Editing an antibody Fv against an eL8-family protein

The target was a ribosomal protein eL8/eL30/eS12/Gadd45 domain-containing protein from Bacillota, possibly just one domain of it. Every structure and every change in binding described here was computed, not measured.

Target sequence: MQKLLNMLGLCARAGRLTTGEKACLDKIRSGGAYVALLDGASAKNAVKSITDACTYHEVPLIRTPEYALGDAIGKPGRMACVVTDEGFAKSIIKIYQSI

Starting design: VH: QVQLKQSGPGLVQPSQSLSITCTVSGFSLELFYIHWVRQSPGKGLEWLGVIEAYGDTAYNTPFTSRLSINKDNSKSQVFFKMNSLQSNDTAIYYCARLRIIESESSVYWGQGTLVTVSA VL: DILLTQSPVILSVSPGERVSFSCRASQSVGNFLHWYQQRTNGSPRLLIKYATTLESGIPSRFSGSGSGTDFTLSINSVESEDIADYYCQQQYQLPYTFGAGTKLELK

Predicted starting complex, target first:
Amino acid sequence: MQKLLNMLGLCARAGRLTTGEKACLDKIRSGGAYVALLDGASAKNAVKSITDACTYHEVPLIRTPEYALGDAIGKPGRMACVVTDEGFAKSIIKIYQSI
Amino acid sequence: QVQLKQSGPGLVQPSQSLSITCTVSGFSLELFYIHWVRQSPGKGLEWLGVIEAYGDTAYNTPFTSRLSINKDNSKSQVFFKMNSLQSNDTAIYYCARLRIIESESSVYWGQGTLVTVSA
Amino acid sequence: DILLTQSPVILSVSPGERVSFSCRASQSVGNFLHWYQQRTNGSPRLLIKYATTLESGIPSRFSGSGSGTDFTLSINSVESEDIADYYCQQQYQLPYTFGAGTKLELK
């Protein structure tokens, strides 16, 4: 998990993340998201919205440990993000599947 | 240049199994779902199932007992297997990437595999 | 399962004519309705996504309209290369379903 969160931090610094529930939903719906990440502490409404959108639009979804997402991307308190770059997304998925 | 290439046509005896390999290029199976759809004179275009990025599957209800979809991400291959074929299973079978991306072309179909089940 | 009913079964037209294809869903699919063209011996080709958005590389004579349950594909001036079968498809929920198609042919 820490290796995944470190990669997510690199992705954020490269400008290849979108954060915030509404912005994430817009990216998922438009096809600009290759993978979505949702913090374990996310509110039930946000969990439902993001999960449903990922299902409808065939975007892979990863859940992080509670309060880990925002810290990893340098935006404490952020509960959702999407990766907008295919290369970073592939690396993140590969790390996730090795856990 | 996204491509999905399917194994060639097949003649299948009744009650035998069908196997089709879909080899993909130009994208990662780790990130995209692959769907299977068949086209027959009797039922037209019919969705059969999907394999998701993490390898989980969902099958159309009539096929749950006899359909198996697997993949090998390192070989960029998806494997379709359907058991107990009958004459009404005669169809063209497609693998497809059906995720819609609004800003660019994103939907790609294999060339199709004609499967004939002898009467 | 969501039933998609297409009409008519066959459209016979002359080049340059405007044509419309109808698709009706048995329940609302929002805008998760897509249109495909299939030429003889070809794989399905996406024309219209999300009911109204033209796919990249598709001629501007194609257009789509509708939402919910009633959808229309239009060709404002038919060309000979448009001779094909046309299908609607919903991706609102599994199982994904298709209409039975409309055949476009020349008089």
């Amino acid at each position: 998990m820490q290796k995944l969160l470190n990669m997510l931090g690199l992705c954020a610094r490269a400008g290849r993340l979108t954060t915030g529930e509404k912005a994430c939903l817009d990216k998922i719906r438009s096809g600009g998201a290759y993978v979505a990440l949702l913090d374990g502490a996310s509110a039930k409404n946000a969990v439902k919205s993001i999960t449903d959108a990922c299902t409808y639009h065939e975007v892979p979804l990863i859940r992080t440990p509670e309060y880990a997402l925002g810290d990893a991307i340098g935006k404490p308190g952020r509960m959702a993000c999407v990766v907008t770059d295919e290369g970073f997304a592939k690396s993140i998925i590969k790390i996730y599947q090795s856990i | 240049q996204v491509q999905l290439k399917q194994s060639g046509p097949g003649l299948v005896q009744p009650s035998q199994s069908l196997s089709i390999t879909c080899t993909v290029s130009g994208f990662s199976l780790e990130l995209f779902y692959i769907h299977w759809v068949r086209q027959s004179p009797g039922k037209g275009l019919e969705w059969l199932g999907v394999i998701e990025a993490y390898g989980d599957t969902a099958y159309n209800t009539p096929f749950t007992s006899r359909l198996s979809i697997n993949k090998d991400n390192s070989k960029s291959q998806v494997f379709f297997k359907m058991n107990s074929l009958q004459s009404n299973d005669t169809a063209i079978y497609y693998c497809a990437r059906l995720r819609i991306i609004e800003s660019e072309s994103s939907v790609y179909w294999g060339q199709g595999t004609l499967v004939t089940v002898s009467a | 399962d969501i039933l998609l009913t297409q009409s008519p079964v066959i459209l016979s037209v002359s080049p340059g004519e405007r044509v419309s294809f109808s698709c009706r869903a048995s329940q609302s699919v929002g805008n998760f309705l897509h249109w495909y063209q299939q030429r003889t011996n070809g794989s399905p080709r996406l024309l219209i996504k999300y009911a109204t958005t033209l796919e990249s590389g598709i001629p501007s004579r194609f257009s789509g309209s509708g939402s919910g349950t009633d959808f229309t594909l239009s060709i404002n001036s038919v060309e000979s290369e448009d001779i094909a079968d046309y299908y609607c498809q919903q991706q609102y929920q599994l199982p994904y379903t298709f209409g039975a198609g409309t055949k476009l042919e020349l008089k």

Numbering is sequential along each chain, and antibody residues are marked VH or VL.

The starting Fv surrounded a target loop carrying E58, which formed hydrogen bonds with VH H35 and VL Y96 and lay against VH Y33 and VH R99. On one side, VH L31 and VH Y54 covered the helical surface from target E86 to Q97. On the other, VL F32 and VL Y50 met target H57, while CDR-H3 reached target S30 and G31. This design was the first running best.

1. Introduced into the running best, VH R99S produced a large loss in predicted binding. In CDR-H3, the arginine had hydrogen-bonded to the backbone of target A33 and H57 and rested against E58. Serine was probably too short to do either, and the candidate could not be placed reliably.

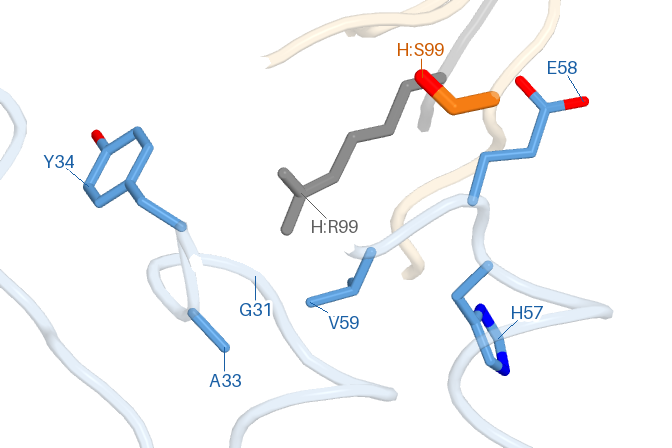
VH R99S near target A33, H57 and E58, with the old side chain gray, the new one orange and target residues blue. Throughout, dashed lines are the polar contacts of just the one model drawn; the discussion ignores those that don't recur across predictions.

2. For VH E30D/F32H/D56G, predicted binding deteriorated relative to the running best. VH F32 had leaned on target Y34, VH E30 had grazed the helix around target I93, and VH D56 had made no lasting contact. Putting a more polar ring beside target Y34 may have hurt, but the pose was uncertain and no edit was isolated.

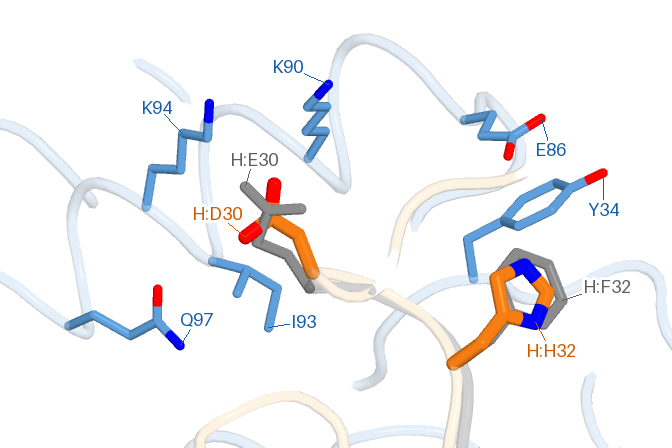
VH E30D/F32H with target Y34, K90, I93 and Q97.

3. With VH I101G applied, binding was predicted to be enhanced. The isoleucine had sat against target G31, whereas glycine only skimmed R29 to G31. Its CDR-H3 neighbours, however, gained hydrogen bonds: VH E102 with the backbone of target R29, and VH S103 and E104 with that of target S30. Removing a branched side chain likely let the loop settle against the target's main chain. This candidate became the running best.

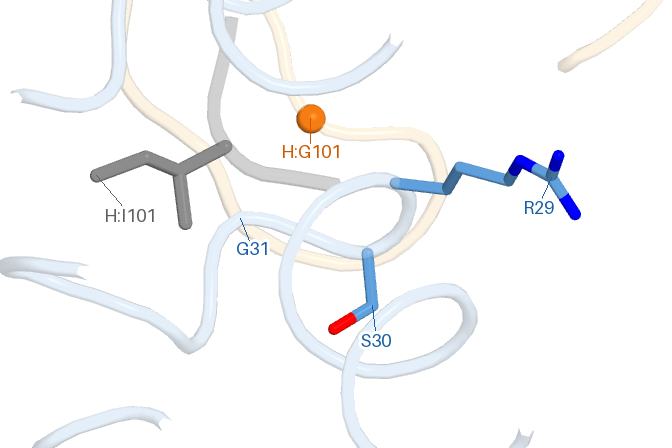
VH I101G with target R29, S30 and G31.

4. Benchmarked against the running best, the VH Y33F candidate ranked about equally for predicted binding. Either ring at this CDR-H1 position lay against target E58, suggesting that the hydroxyl added little. The edit was not kept.

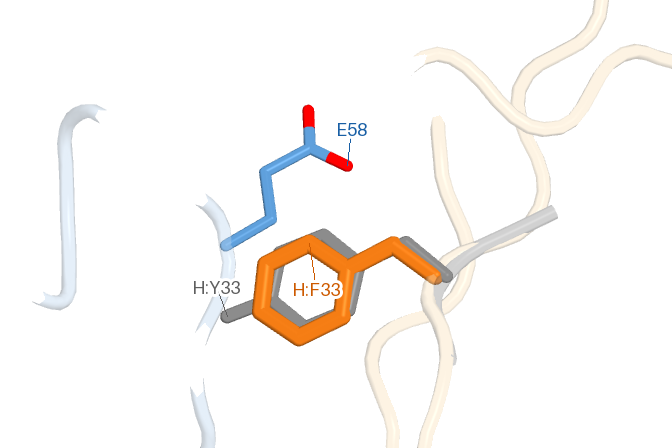
VH Y33F beside target E58.

5. Introduced into the running best, VH Y33Q caused a steep drop in computed binding. A flexible amide replaced the flat ring beside target E58, and no dependable pose emerged. Since phenylalanine had been tolerated, the ring seemed to be what mattered.

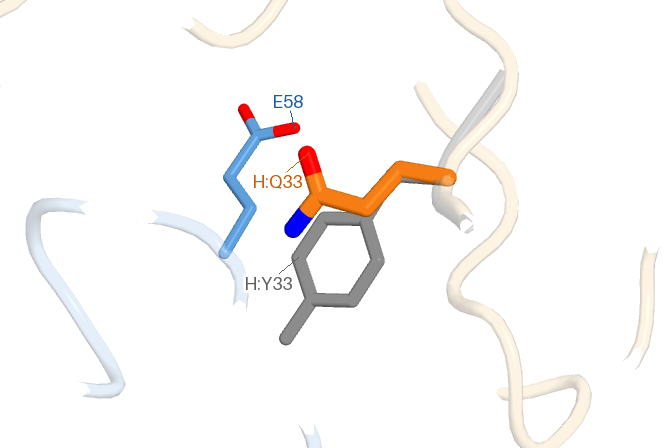
VH Y33Q laid onto the earlier design's pose, beside target E58.

6. For VH E30L/Y54F/L98S, modelled binding deteriorated sharply. VH E30 had touched target K90, and VH L98 had brushed target E58. VH Y54, in CDR-H2, had nestled among target P60, I93, Y96 and Q97 and hydrogen-bonded to the L61 backbone. The edits removed a charge, the tyrosine hydroxyl and hydrophobic bulk in CDR-H3, but without a trustworthy pose or single edits, the cause stayed open.

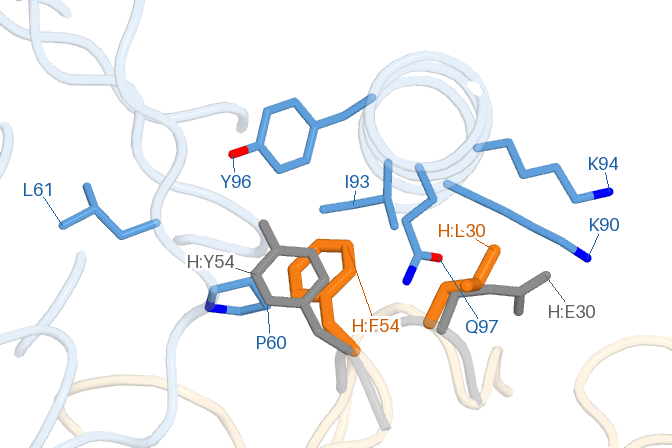
VH E30L/Y54F laid onto the earlier design's pose, with target P60, L61, K90 and Y96.

7. With VH Y54R applied, binding was expected to be roughly maintained. Arginine gave up the tyrosine's snug fit and hydrogen bond, making only glancing contact with target L61, Y96 and Q97. The contacts did not explain why this cost so little. Tyrosine stayed in the running best.

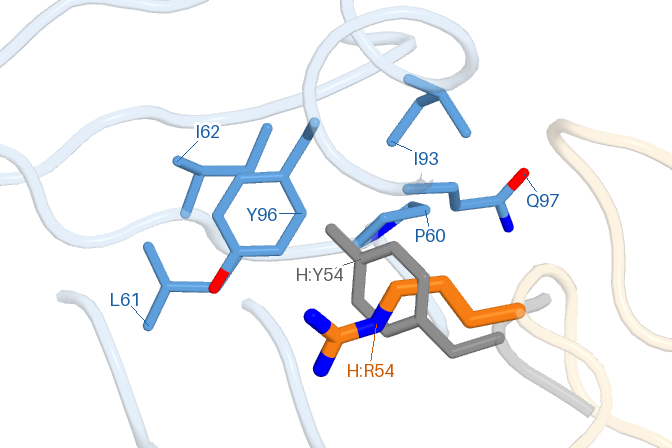
VH Y54R with target P60, L61, Y96 and Q97.

8. Benchmarked against the running best, the VH L98F candidate ranked far higher for predicted binding. Both residues merely brushed target E58, and VH S103 lost a hydrogen bond to the target S30 backbone, so direct contacts did not account for the gain. The larger ring may have braced the base of CDR-H3. The edit was carried forward with VH I101G.

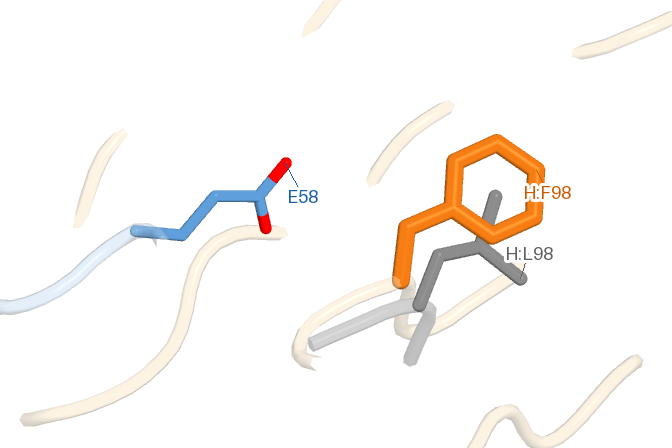
VH L98F near target E58.

9. Introduced into this new running best, VH Y54R produced a loss in predicted binding. Arginine lay against target Y96 but gave up P60, I93, Q97 and the bond to the L61 backbone. The same edit had been neutral before VH L98F, so the value of the tyrosine's fit apparently depended on the rest of the design.

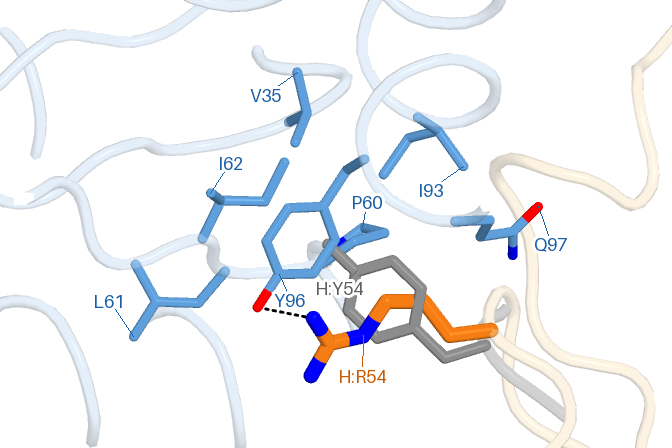
VH Y54R with target P60, L61, I93 and Y96.

10. For VH Y33R/F98P/R99S, computed binding fell far below the running best, and the pose was unresolved. The edits removed the rings near target E58 and the arginine that bonded to the backbone of target A33 and E58. VH R99S had already been damaging alone, and proline may also have distorted CDR-H3, but their shares could not be separated.

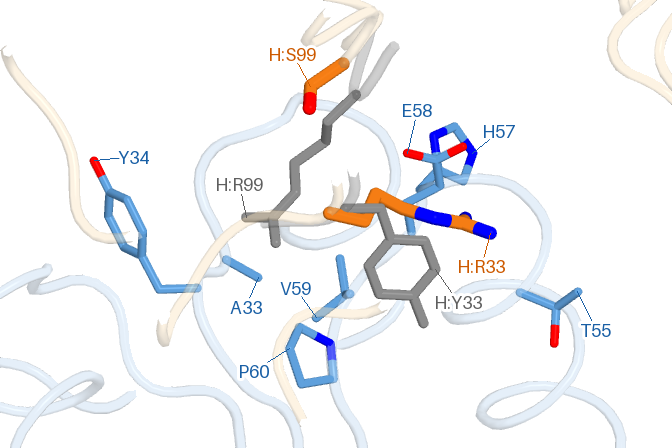
VH Y33R/R99S laid onto the earlier design's pose, with target A33, H57 and E58.

11. With VH E52Q applied, predicted binding was essentially maintained. Neither the acid nor the amide at this CDR-H2 position engaged the target steadily, which probably explained why removing the charge mattered little. The edit was not adopted.

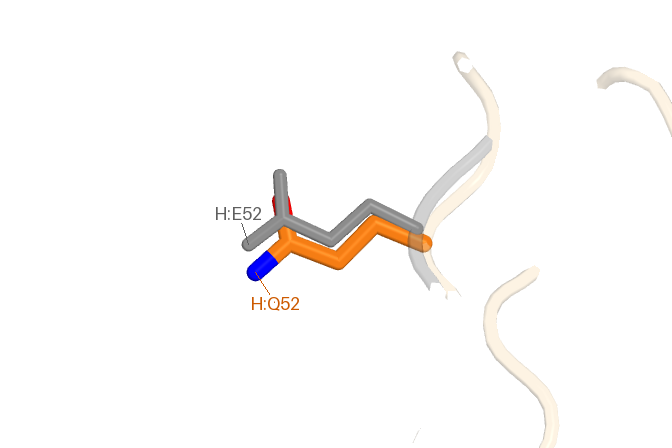
VH E52Q, with no target residue close enough to be drawn.

12. Benchmarked against the running best, the VH Y33H/A53M/F98L candidate ranked far lower for modelled binding. It could not be positioned with confidence. Histidine put a smaller, more polar ring by target E58, and methionine may have crowded target P60, where alanine had fitted. Undoing the favourable VH L98F edit could also have explained much of the drop.

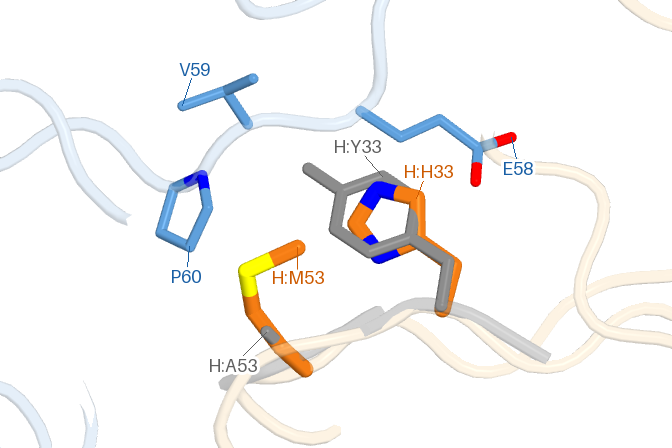
VH Y33H/A53M with target E58, V59 and P60.

13. Introduced into the running best, VH E30L/Y54I/E102L produced almost no net change in predicted binding. VH L30 spread beyond target K90 to I93 and K94, while VH I54 kept only target Y96 and used its own backbone to bond to Q97. VH L102 retained the main-chain bonds with target R29 and S30, which need no particular side chain. Elsewhere, VH S28 lost a bond to target E86 and VH L31 left target I93. Gains and losses may have cancelled, and the edits were set aside.

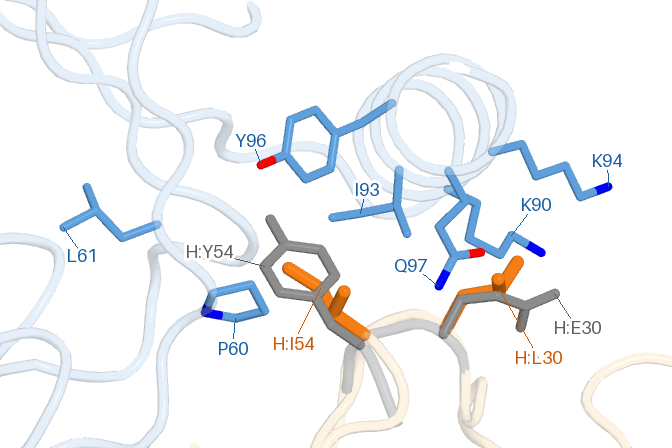
VH E30L/Y54I with target K90, I93, K94, Y96 and Q97.

14. For VH L31F, predicted binding deteriorated severely. This CDR-H1 leucine had fitted between target Y34 and the helix bearing E86, A89, K90 and I93. Phenylalanine lost I93 and reached P60, while hydrogen bonds from VH S28 to target E86 and from VH Y54 to target L61 disappeared. The ring was probably too bulky for the site, and a new salt bridge between VH E104 and target K27 did not make up for it.

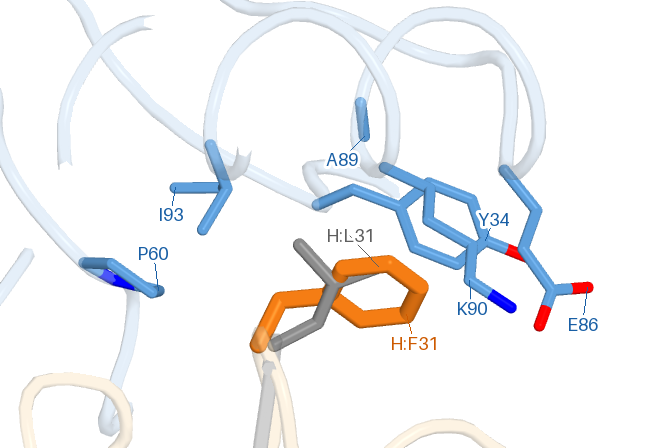
VH L31F with target Y34, P60, E86, A89, K90 and I93.

15. With VH Y33N applied, binding was predicted to be greatly reduced. Asparagine still touched target E58, but VH Y54 lost contact with target Q97, and VH E102 no longer rested against target R29. With both amides faring badly and phenylalanine tolerated, a broad aromatic face seemed necessary here, perhaps to support the neighbouring loops.

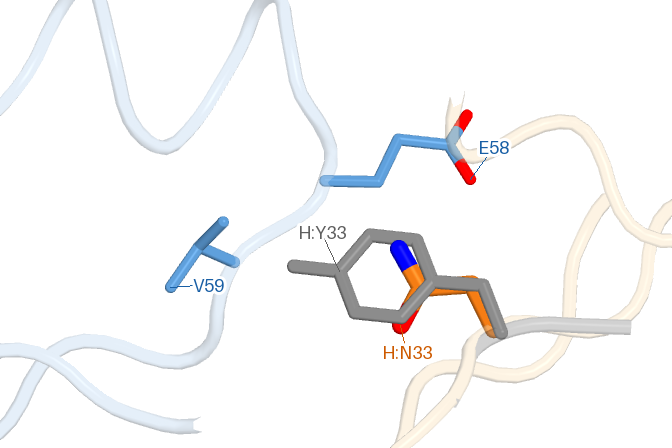
VH Y33N with target E58 and V59.

16. Benchmarked against the running best, the candidate with VH S103K/E104I and VL Y50I ranked higher for predicted binding. VH K103 kept the main-chain bond with target S30 and also lay against it, while VH I104 lost its bond to that serine but stayed on target G31. In CDR-L2, VL I50 gave up the tyrosine's hydrogen bond to target H57, which gained one from the VH I100 backbone. A closer CDR-H3 fit may have outweighed the losses, though no single edit could be credited. All three entered the running best.

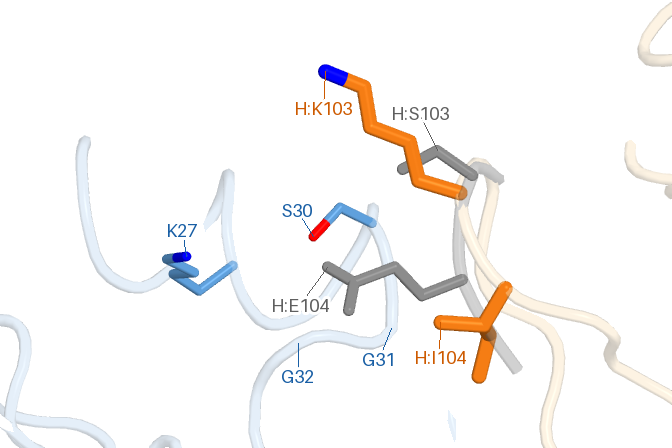
VH S103K/E104I with target K27, S30, G31 and G32.

17. Introduced into the running best, VH G101S/E102Y with VL Q91R produced a loss in computed binding. VL R91, in CDR-L3, formed a salt bridge with target E58, but VL Y96 lost its hydrogen bond to that acid. VH Y102 leaned on target R29 while losing the main-chain bond to S30, and VH S101 made only light contact. The new charge pair apparently did not repay the disrupted bonds, and replacing glycine may have stiffened the loop.

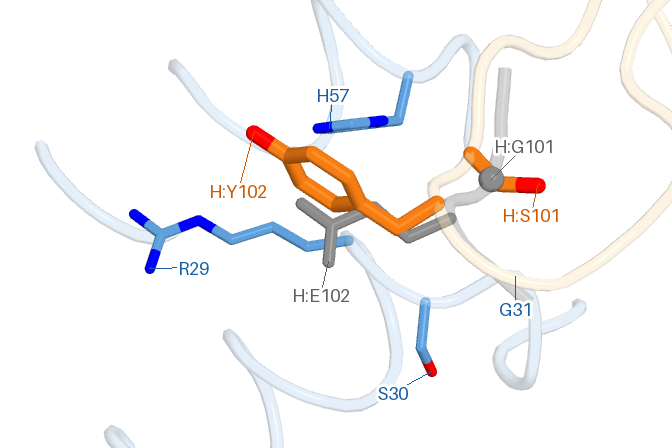
VH G101S/E102Y with target R29, S30, G31 and H57.

18. For VH L31W/F32L with VL F32I, predicted binding deteriorated greatly relative to the running best. VH W31 lost target A89 and I93, and VH S28 lost its bonds to target E86, again suggesting that a large ring did not fit. VH L32 and VL I32 no longer held target Y34 and Y56, respectively. New contacts, including a salt bridge from VH R97 to target E58, did not rescue the combination.

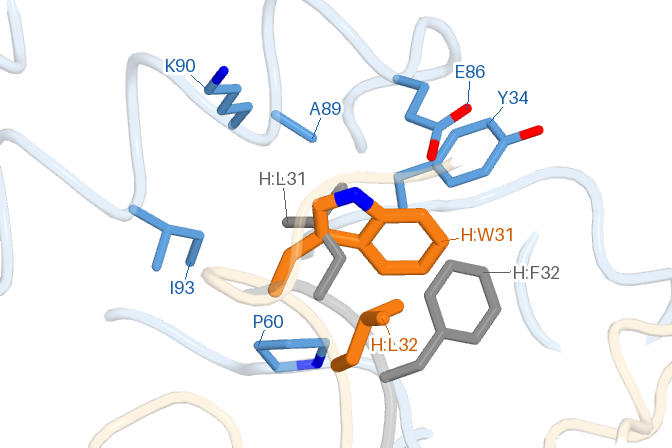
VH L31W/F32L with target Y34, E86, A89, K90 and I93.

The overall best was candidate 16, which carried VH L98F/I101G/S103K/E104I and VL Y50I. It ranked far above the start for predicted binding, and its interface was modelled with confidence.

Final design: VH: QVQLKQSGPGLVQPSQSLSITCTVSGFSLELFYIHWVRQSPGKGLEWLGVIEAYGDTAYNTPFTSRLSINKDNSKSQVFFKMNSLQSNDTAIYYCARFRIGEKISSVYWGQGTLVTVSA VL: DILLTQSPVILSVSPGERVSFSCRASQSVGNFLHWYQQRTNGSPRLLIKIATTLESGIPSRFSGSGSGTDFTLSINSVESEDIADYYCQQQYQLPYTFGAGTKLELK

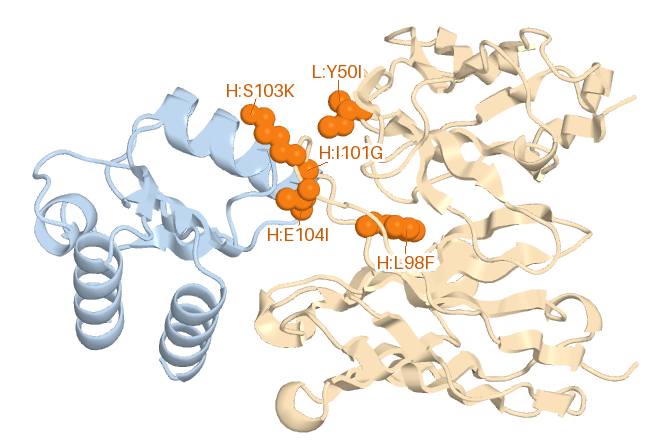
The final complex, with the target pale blue, the binder pale orange and side chains that differ from the start as orange spheres.

Overall, the predictions favoured a binder that enclosed target E58 with hydrogen bonds from VH H35 and VL Y96 and a tyrosine or phenylalanine at VH 33, while arginine at VH 99 reached the nearby target backbone. Along the target helix, they favoured leucine at VH 31 and, less strictly, tyrosine at VH 54. In CDR-H3, they preferred phenylalanine at VH 98 and glycine at VH 101, probably for shaping a loop whose main chain paired with target R29 and S30. VH K103, VH I104 and VL I50 were supported only as a set.

The predictions argued against large rings at VH 31, amides at VH 33 and serine at VH 99. More tentatively, since the evidence came from combined edits, they favoured keeping the phenylalanines at VH 32 and VL 32 against target Y34 and Y56. Candidates that gained a salt bridge while losing established hydrogen bonds all ranked lower for predicted binding.